# Nanobody mutations at a helical site on a DUF2007 protein

The site on this DUF2007 domain-containing protein from Desulforamulus posed a problem of mixed chemistry. Its helices present nonpolar side chains beside serines and glutamates, so a binder had to cover greasy surface without stranding polar groups away from water. All structures and binding effects described here were computed, and none was measured.

Target sequence: MFCPKCKCEYREGFTVCADCKIQLVDELQEEIPQNKEYIQYVYIMSSLNPGEITFIKSILESENITYYIKGENNLYTPLTEPARVMVSKEQAELVKVLLREL

Starting nanobody (VHH): QVQLVESGGGSVQAGGSLRLSCAASGQTSNIKAMGWFRQAPGKEREGVAALTTRTGRTYYADSVKGRFTVSLDNAKNTVYLQMNSLKPEDTALYYCAALARRYDYYDDINFEVYWGQGTQVTVSA

Computed backbone of the complex, before any changes:
């Protein structure tokens, strides 16, 4: 399954792109304009800790937040670059409040 | 330092119920959220349910909404997961996790996460 906007591949069982909040497709269509409904992302937080990222992801997914983790693979390599939580511009203030209220 | 001890796992037939417990001890005052995660063989660890300790706000994975309930006993520093209408797909190693606010020199939102050892839940068809 693929996101037609960001082109990310998802495992079987997913129906919506977590980053773009749009329906996944079985096959990418090359003629769809990629930026027609382009979502702007803003930075929320960084972490070198895979457990922190996993916990934050569960909260964001429960709240139907459009997000992605920039550099998530870095968490499984030498600790030189953190993973970054990126959230849609429309939901960024909600997420900042949500995390601050913790 | 925070220690988490899970209990309540076991085997049950589909449609059954189990209640997991996770007792937190140590420096628990900075814990801001507690939750349950699970990992089935060959799959990534995924969030199941969590709640905030100050406000009691709850979070659930879509796959468990309406079937699982997370709750907290503040007096015992113990989080529970009531799992009803269990399905074979719920079979996994269940971990308790605690999210603690970390005070650091960066003006960023930062958390430290503590994990339990896990408790096995097996649901037979």
């Amino acid at each position: 399954m693929f996101c037609p906007k960001c082109k990310c591949e998802y495992r079987e069982g997913f129906t919506v792109c977590a980053d773009c909040k749009i329906q996944l497709v079985d096959e990418l269509q090359e003629e769809i304009p990629q930026n027609k409904e382009y979502i702007q992302y803003v930075y929320i937080m960084s972490s070198l800790n895979p457990g922190e990222i996993t916990f934050i992801k569960s909260i964001l997914e429960s709240e139907n937040i459009t997000y992605y983790i920039k550099g998530e693979n870095n968490l499984y390599t030498p600790l030189t670059e953190p993973a970054r939580v990126m959230v849609s511009k429309e939901q960024a203030e909600l997420v900042k409040v949500l995390l601050r209220e913790l | 330092q925070v220690q988490l001890v899970e209990s309540g796992g076991g085997s049950v037939q589909a449609g059954g119920s189990l209640r997991l417990s996770c007792a937190a001890s140590g420096q628990t005052s900075n814990i801001k959220a507690m939750g349950w995660f699970r990992q089935a063989p060959g799959k990534e660890r995924e969030g199941v349910a969590a709640l905030t300790t100050r406000t009691g706000r709850t979070y659930y994975a879509d796959s468990v909404k309406g079937r699982f309930t997370v709750s907290l006993d503040n007096a015992k520093n113990t989080v529970y997961l009531q799992m009803n209408s269990l399905k074979p797909e719920d079979t996994a190693l269940y971990y308790c996790a605690a999210l603690a606010r970390r005070y650091d020199y960066y003006d960023d939102i930062n958390f430290e996460v503590y994990w339990g050892q896990g408790t096995q839940v097996t649901v037979s068809a």

Residues are numbered sequentially along each chain, without an antibody numbering scheme. In the starting model, binder Ala33, Phe37, Ala50, Ala97 and Leu99 surrounded target Phe55, while binder Tyr59 lay against target Ile59, Ser62, Glu63 and Leu98. Every mutation was made in the binder, and each trial was compared with the parent, the best design up to that point.

## 1. Arg54Gly and Leu99Met

The model suggested that Arg54Gly with Leu99Met left affinity about where it was. In CDR2, glycine gave up the arginine's hydrogen bond to the backbone of target Glu101. In CDR3, methionine kept the leucine's contact with target Phe55 and also reached target Leu102, whose backbone gained a hydrogen bond from binder Arg101. These changes may have offset one another, and the parent was retained.

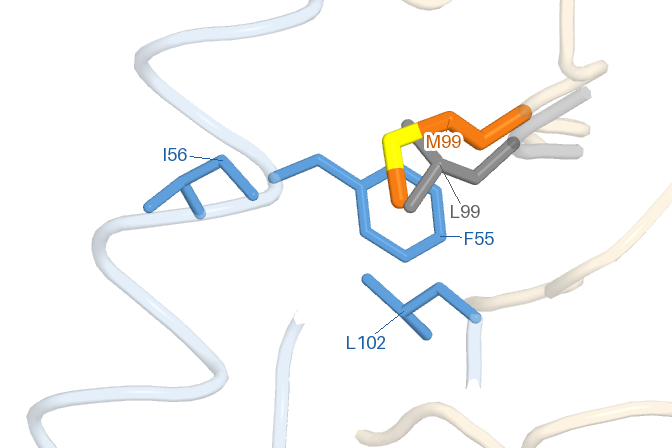
Leu99Met beside target Phe55, Ile56 and Leu102, with the old side chain gray, the new one orange and target residues blue. Each close-up shows one of several predicted models, with close polar atoms joined by dashes; the text counts only contacts that most of the models share.

## 2. Tyr59Pro and Leu99Ser

The predicted binding call for Tyr59Pro with Leu99Ser was a loss. The variant could not be placed reliably on the target and was dropped. Proline removed the CDR2 ring that had covered target Ile59 and Leu98, while serine put a small polar group where leucine had met target Phe55. Either change could have been responsible.

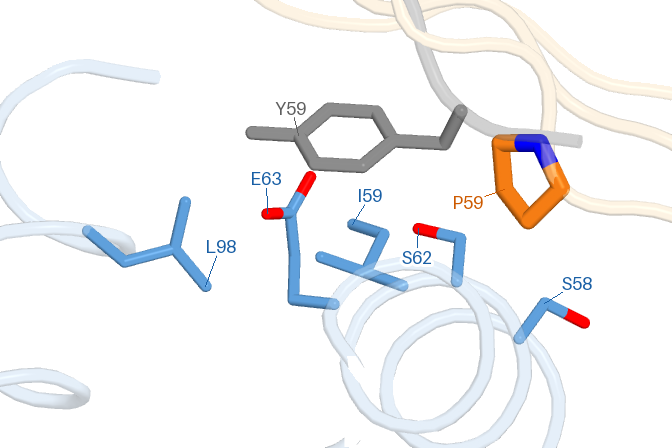
Tyr59Pro with target Ser58, Ile59, Ser62, Glu63 and Leu98.

## 3. Tyr106Asp

Against the parent, Tyr106Asp likely tied on predicted binding. Neither residue made lasting contact with the target from this CDR3 position, which probably explains why exchanging a ring for a negative charge mattered so little. The parent stood.

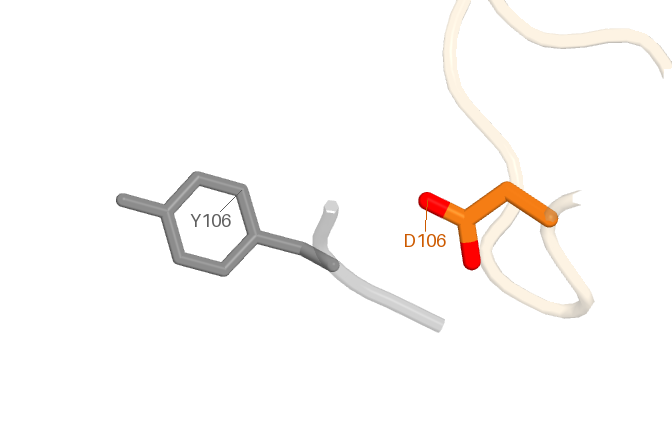
Tyr106Asp, with the old binder overlaid on the new pose and no target residue near enough to draw.

## 4. Thr58Ile

Thr58Ile probably made no real difference to computed affinity. Although its CDR2 neighbors both touched the target, position 58 did not do so consistently as threonine or isoleucine. The added nonpolar surface apparently had nothing to cover, and the mutation was not kept.

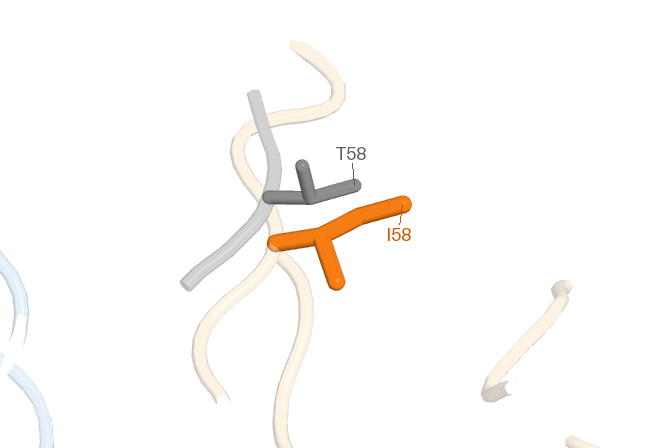
Thr58Ile, with no target residue close enough to show.

## 5. Ala50Pro and Arg54Ser

The model suggested that Ala50Pro with Arg54Ser raised affinity. Alanine had touched only target Phe55, whereas the proline ring also met target Ser58 and Ile59, plausibly filling space against the helix. Serine preserved the hydrogen bond to the backbone of target Glu101.

The pose shifted, bringing binder Thr55, Arg57 and Leu99 against target Glu101, Leu98 and Leu102, respectively, and separating binder Ile109 from target Leu99. Neither CDR2 mutation could be credited alone, and both entered the new parent.

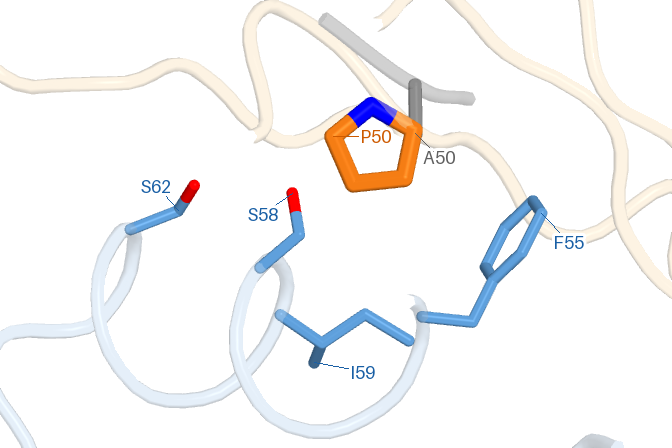
Ala50Pro with target Phe55, Ser58, Ile59 and Ser62.

## 6. Lys32Arg

For Lys32Arg, the predicted call was a gain in binding, and the mutation was carried forward. Both side chains rested against target Leu102 from CDR1. Arginine offers a broader charged tip with more hydrogen-bond donors, but the unchanged contacts did not explain the improvement.

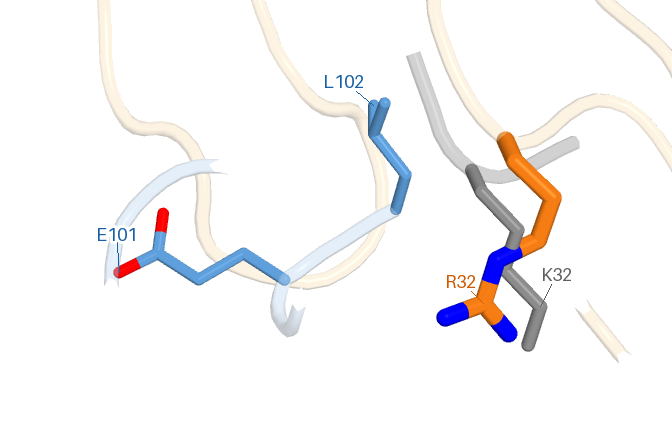
Lys32Arg near target Glu101 and Leu102.

## 7. Gly35Glu

Gly35Glu likely lost to the parent by a wide margin in predicted binding and was discarded. The CDR1 glycine had only grazed target Phe55, while glutamate pressed against it and hydrogen-bonded to target Ser58.

The pose moved, and new contacts included a salt bridge from binder Arg57 to target Glu63. However, binder Pro50 left target Phe55 and Ile59, and binder Thr55 lost its hydrogen bond to target Glu101. The added bulk and charge probably disrupted a close fit.

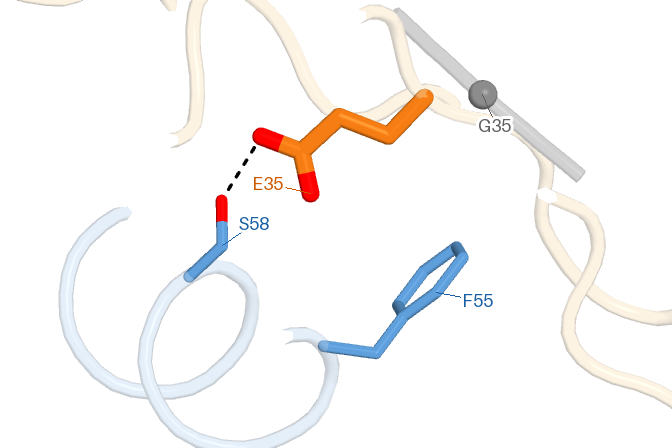
Gly35Glu beside target Phe55 and Ser58.

## 8. Gly35Thr

Gly35Thr probably caused a large drop in computed affinity, and the parent again stood. No dependable pose emerged. Because threonine is neutral and fairly small, charge alone could not account for both results at this position, and a lack of room beside target Phe55 seemed more likely.

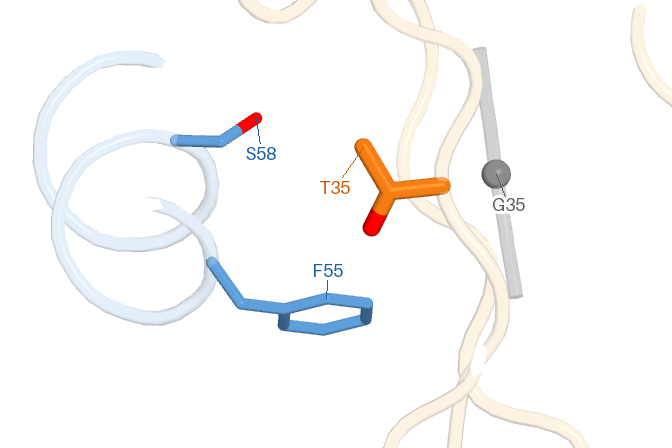
Gly35Thr beside target Phe55 and Ser58.

## 9. Ala97Lys and Leu99Pro

The model suggested that Ala97Lys with Leu99Pro left affinity far lower. Both original CDR3 residues had touched target Phe55, and the leucine had also met target Glu52. The variant had no well-defined pose and was set aside. Lysine may have crowded a nonpolar pocket, or proline may have distorted the loop, but their effects were not separated.

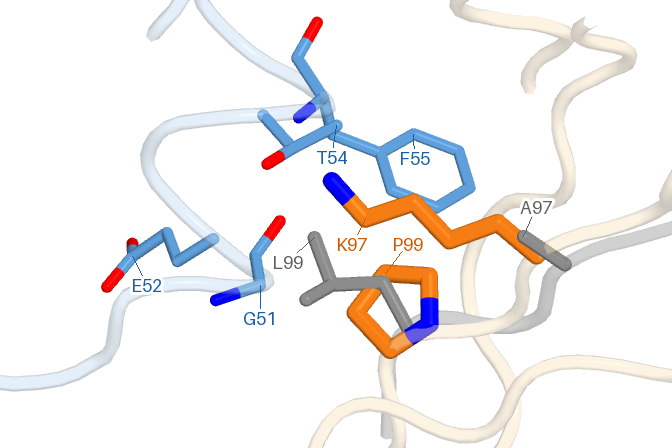
Ala97Lys and Leu99Pro, overlaid on the earlier design's pose, with target Gly51, Glu52, Thr54 and Phe55.

## 10. Arg57Leu

The computed call for Arg57Leu was a large loss of binding, so arginine stayed. It had lain against target Leu98 and formed a salt bridge with target Glu101, whereas the shorter, uncharged leucine merely brushed target Glu63.

In the shifted pose, binder Arg101 reached target Arg100, but binder Ser54 and Thr55 lost their hydrogen bonds to target Glu101, and binder Pro50 left target Ile59. The salt bridge may therefore have helped hold CDR2 in place.

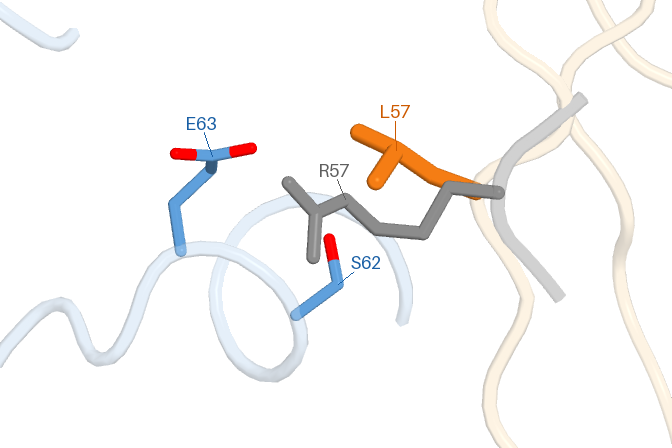
Arg57Leu near target Ser62 and Glu63, with the old binder overlaid on the new pose.

## 11. Arg32Lys and Tyr59Trp

Against the parent, Arg32Lys with Tyr59Trp likely lost on predicted binding and was not adopted. Lysine still touched target Leu102. Tryptophan met target Ser62 and Glu63 but lacked the tyrosine's contacts with target Ile59 and Leu98, and binder Pro50 parted from target Phe55 and Ser58. The larger ring may have fitted poorly, although undoing the favorable Lys32Arg could itself explain the decline.

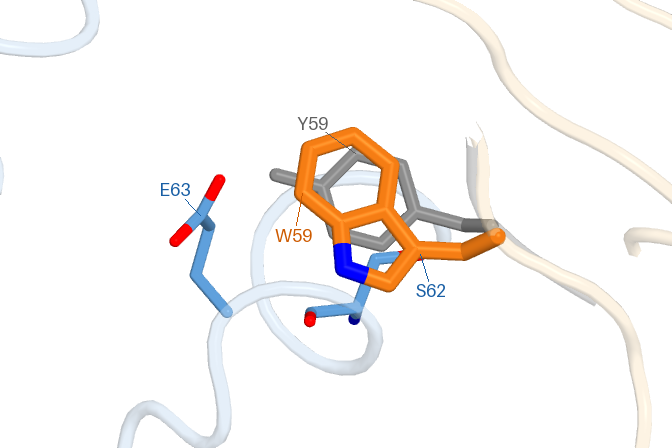
Tyr59Trp near target Ser62 and Glu63, with the old binder overlaid on the new pose.

## 12. Arg57Lys

Arg57Lys probably reduced computed affinity, leaving the parent in place. Lysine kept the positive charge but only skimmed target Glu63, Leu98 and Glu101. The salt bridge disappeared, as did the hydrogen bond between binder Thr55 and target Glu101. Together with Arg57Leu, this suggested that the position depended on arginine's reach and forked tip as well as its charge.

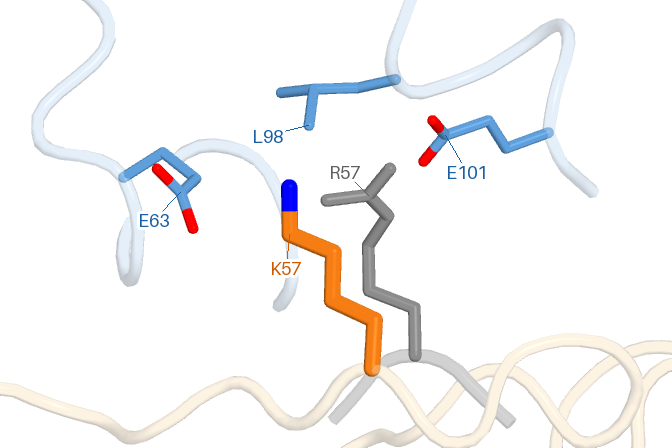
Arg57Lys with target Glu63, Leu98 and Glu101.

## 13. Gly35Lys and Asn110Ser

The model suggested that Gly35Lys with Asn110Ser lowered affinity, and neither was kept. Lysine lay against target Phe55 and Ser58, while the CDR3 serine made slight contact with target Glu52 where asparagine had made no lasting one.

As the pose changed, binder Leu51 reached target Phe55 and Ile59, but binder Ala33 and Pro50 came away from that phenylalanine. This again fitted crowding at binder position 35, though a contribution from Asn110Ser could not be excluded.

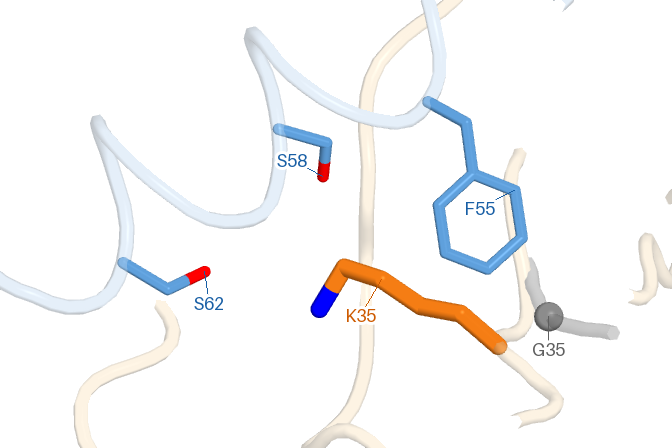
Gly35Lys with target Phe55, Ser58 and Ser62.

## 14. Ala100Gln

The predicted binding call for Ala100Gln was a gain, and the variant became the parent. Neither residue engaged the target consistently, so the contacts offered no explanation. An indirect effect on the shape of CDR3 was possible.

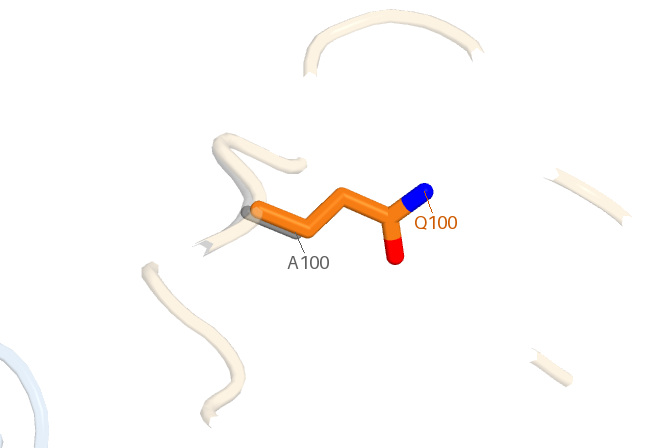
Ala100Gln, with no target residue near enough to appear.

## 15. Arg32Met

Arg32Met likely fell behind the parent in predicted binding and was rejected. In this parent, the arginine both touched target Leu102 and hydrogen-bonded to the backbone of target Glu101. Methionine kept the nonpolar contact, but its side chain could not donate that bond. Arginine's advantage over both methionine and lysine may thus have come from its guanidinium group.

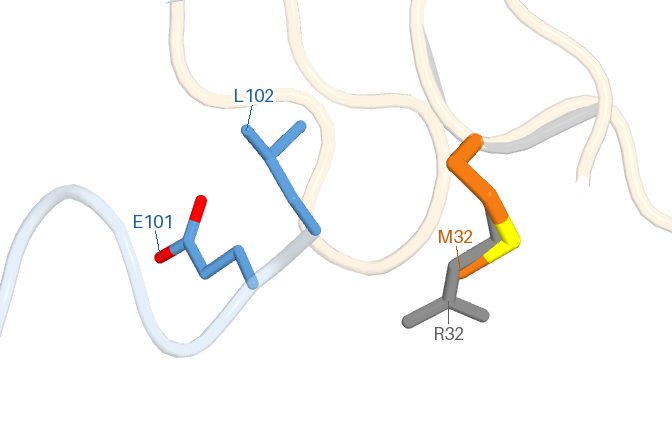
Arg32Met near target Glu101 and Leu102, with the old binder overlaid on the new pose.

## 16. Phe111Arg

Phe111Arg probably increased computed affinity and was adopted. Like phenylalanine, the CDR3 arginine lay against target Glu52 and hydrogen-bonded through its own backbone to target Asn49. It added a salt bridge to that glutamate, along with packing against target Leu102 and a hydrogen bond to its backbone.

Binder Arg101 also gained a hydrogen bond to the backbone of target Arg100, while binder Ser54 lost its bond to target Glu101 and binder Leu99 left target Glu52. Pairing the acidic residue with a positive charge plausibly outweighed these losses.

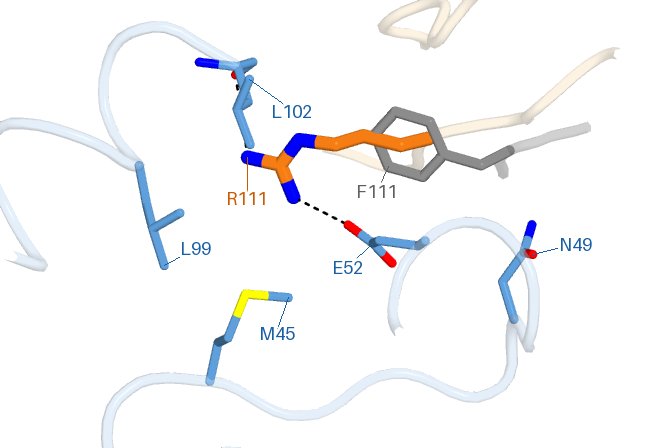
Phe111Arg with target Met45, Asn49, Glu52, Leu99 and Leu102.

## The resulting design

The best design carried Lys32Arg, Ala50Pro, Arg54Ser, Ala100Gln and Phe111Arg. It was predicted to bind far better than the starting nanobody, with a confidently modelled interface.

Final sequence: QVQLVESGGGSVQAGGSLRLSCAASGQTSNIRAMGWFRQAPGKEREGVAPLTTSTGRTYYADSVKGRFTVSLDNAKNTVYLQMNSLKPEDTALYYCAALQRRYDYYDDINREVYWGQGTQVTVSA

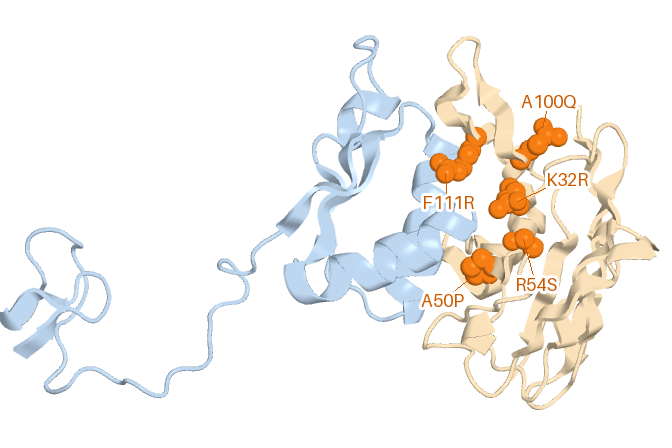
The final complex, with the target pale blue, the binder pale orange and side chains that differ from the start shown as orange spheres.

## What this target wants from a binder

The predictions favored a snug nonpolar pocket around target Phe55, formed by binder Ala33, Phe37, Pro50, Ala97, Leu99 and Val113, with glycine at binder position 35. Binder Tyr59 extended this surface over target Ile59 and Leu98, although its replacements were tested only alongside other mutations.

At the polar edge, the predictions favored arginine at binder positions 57 and 111, paired with target Glu101 and Glu52, respectively, and at position 32, against the backbone of target Glu101. Binder Thr52 and Thr55 supplied further hydrogen bonds to that glutamate. Glutamine was preferred to alanine at binder position 100 for unclear reasons.

The changes to avoid, by these predictions, were added bulk at binder position 35, lysine or leucine at 57, and methionine at 32. Variants that put polar residues or proline at binder positions 97 or 99 also fared poorly, though always as paired mutations. Extra contacts offered little predicted benefit when they came at the expense of the fit around target Phe55 or the bonds to target Glu101.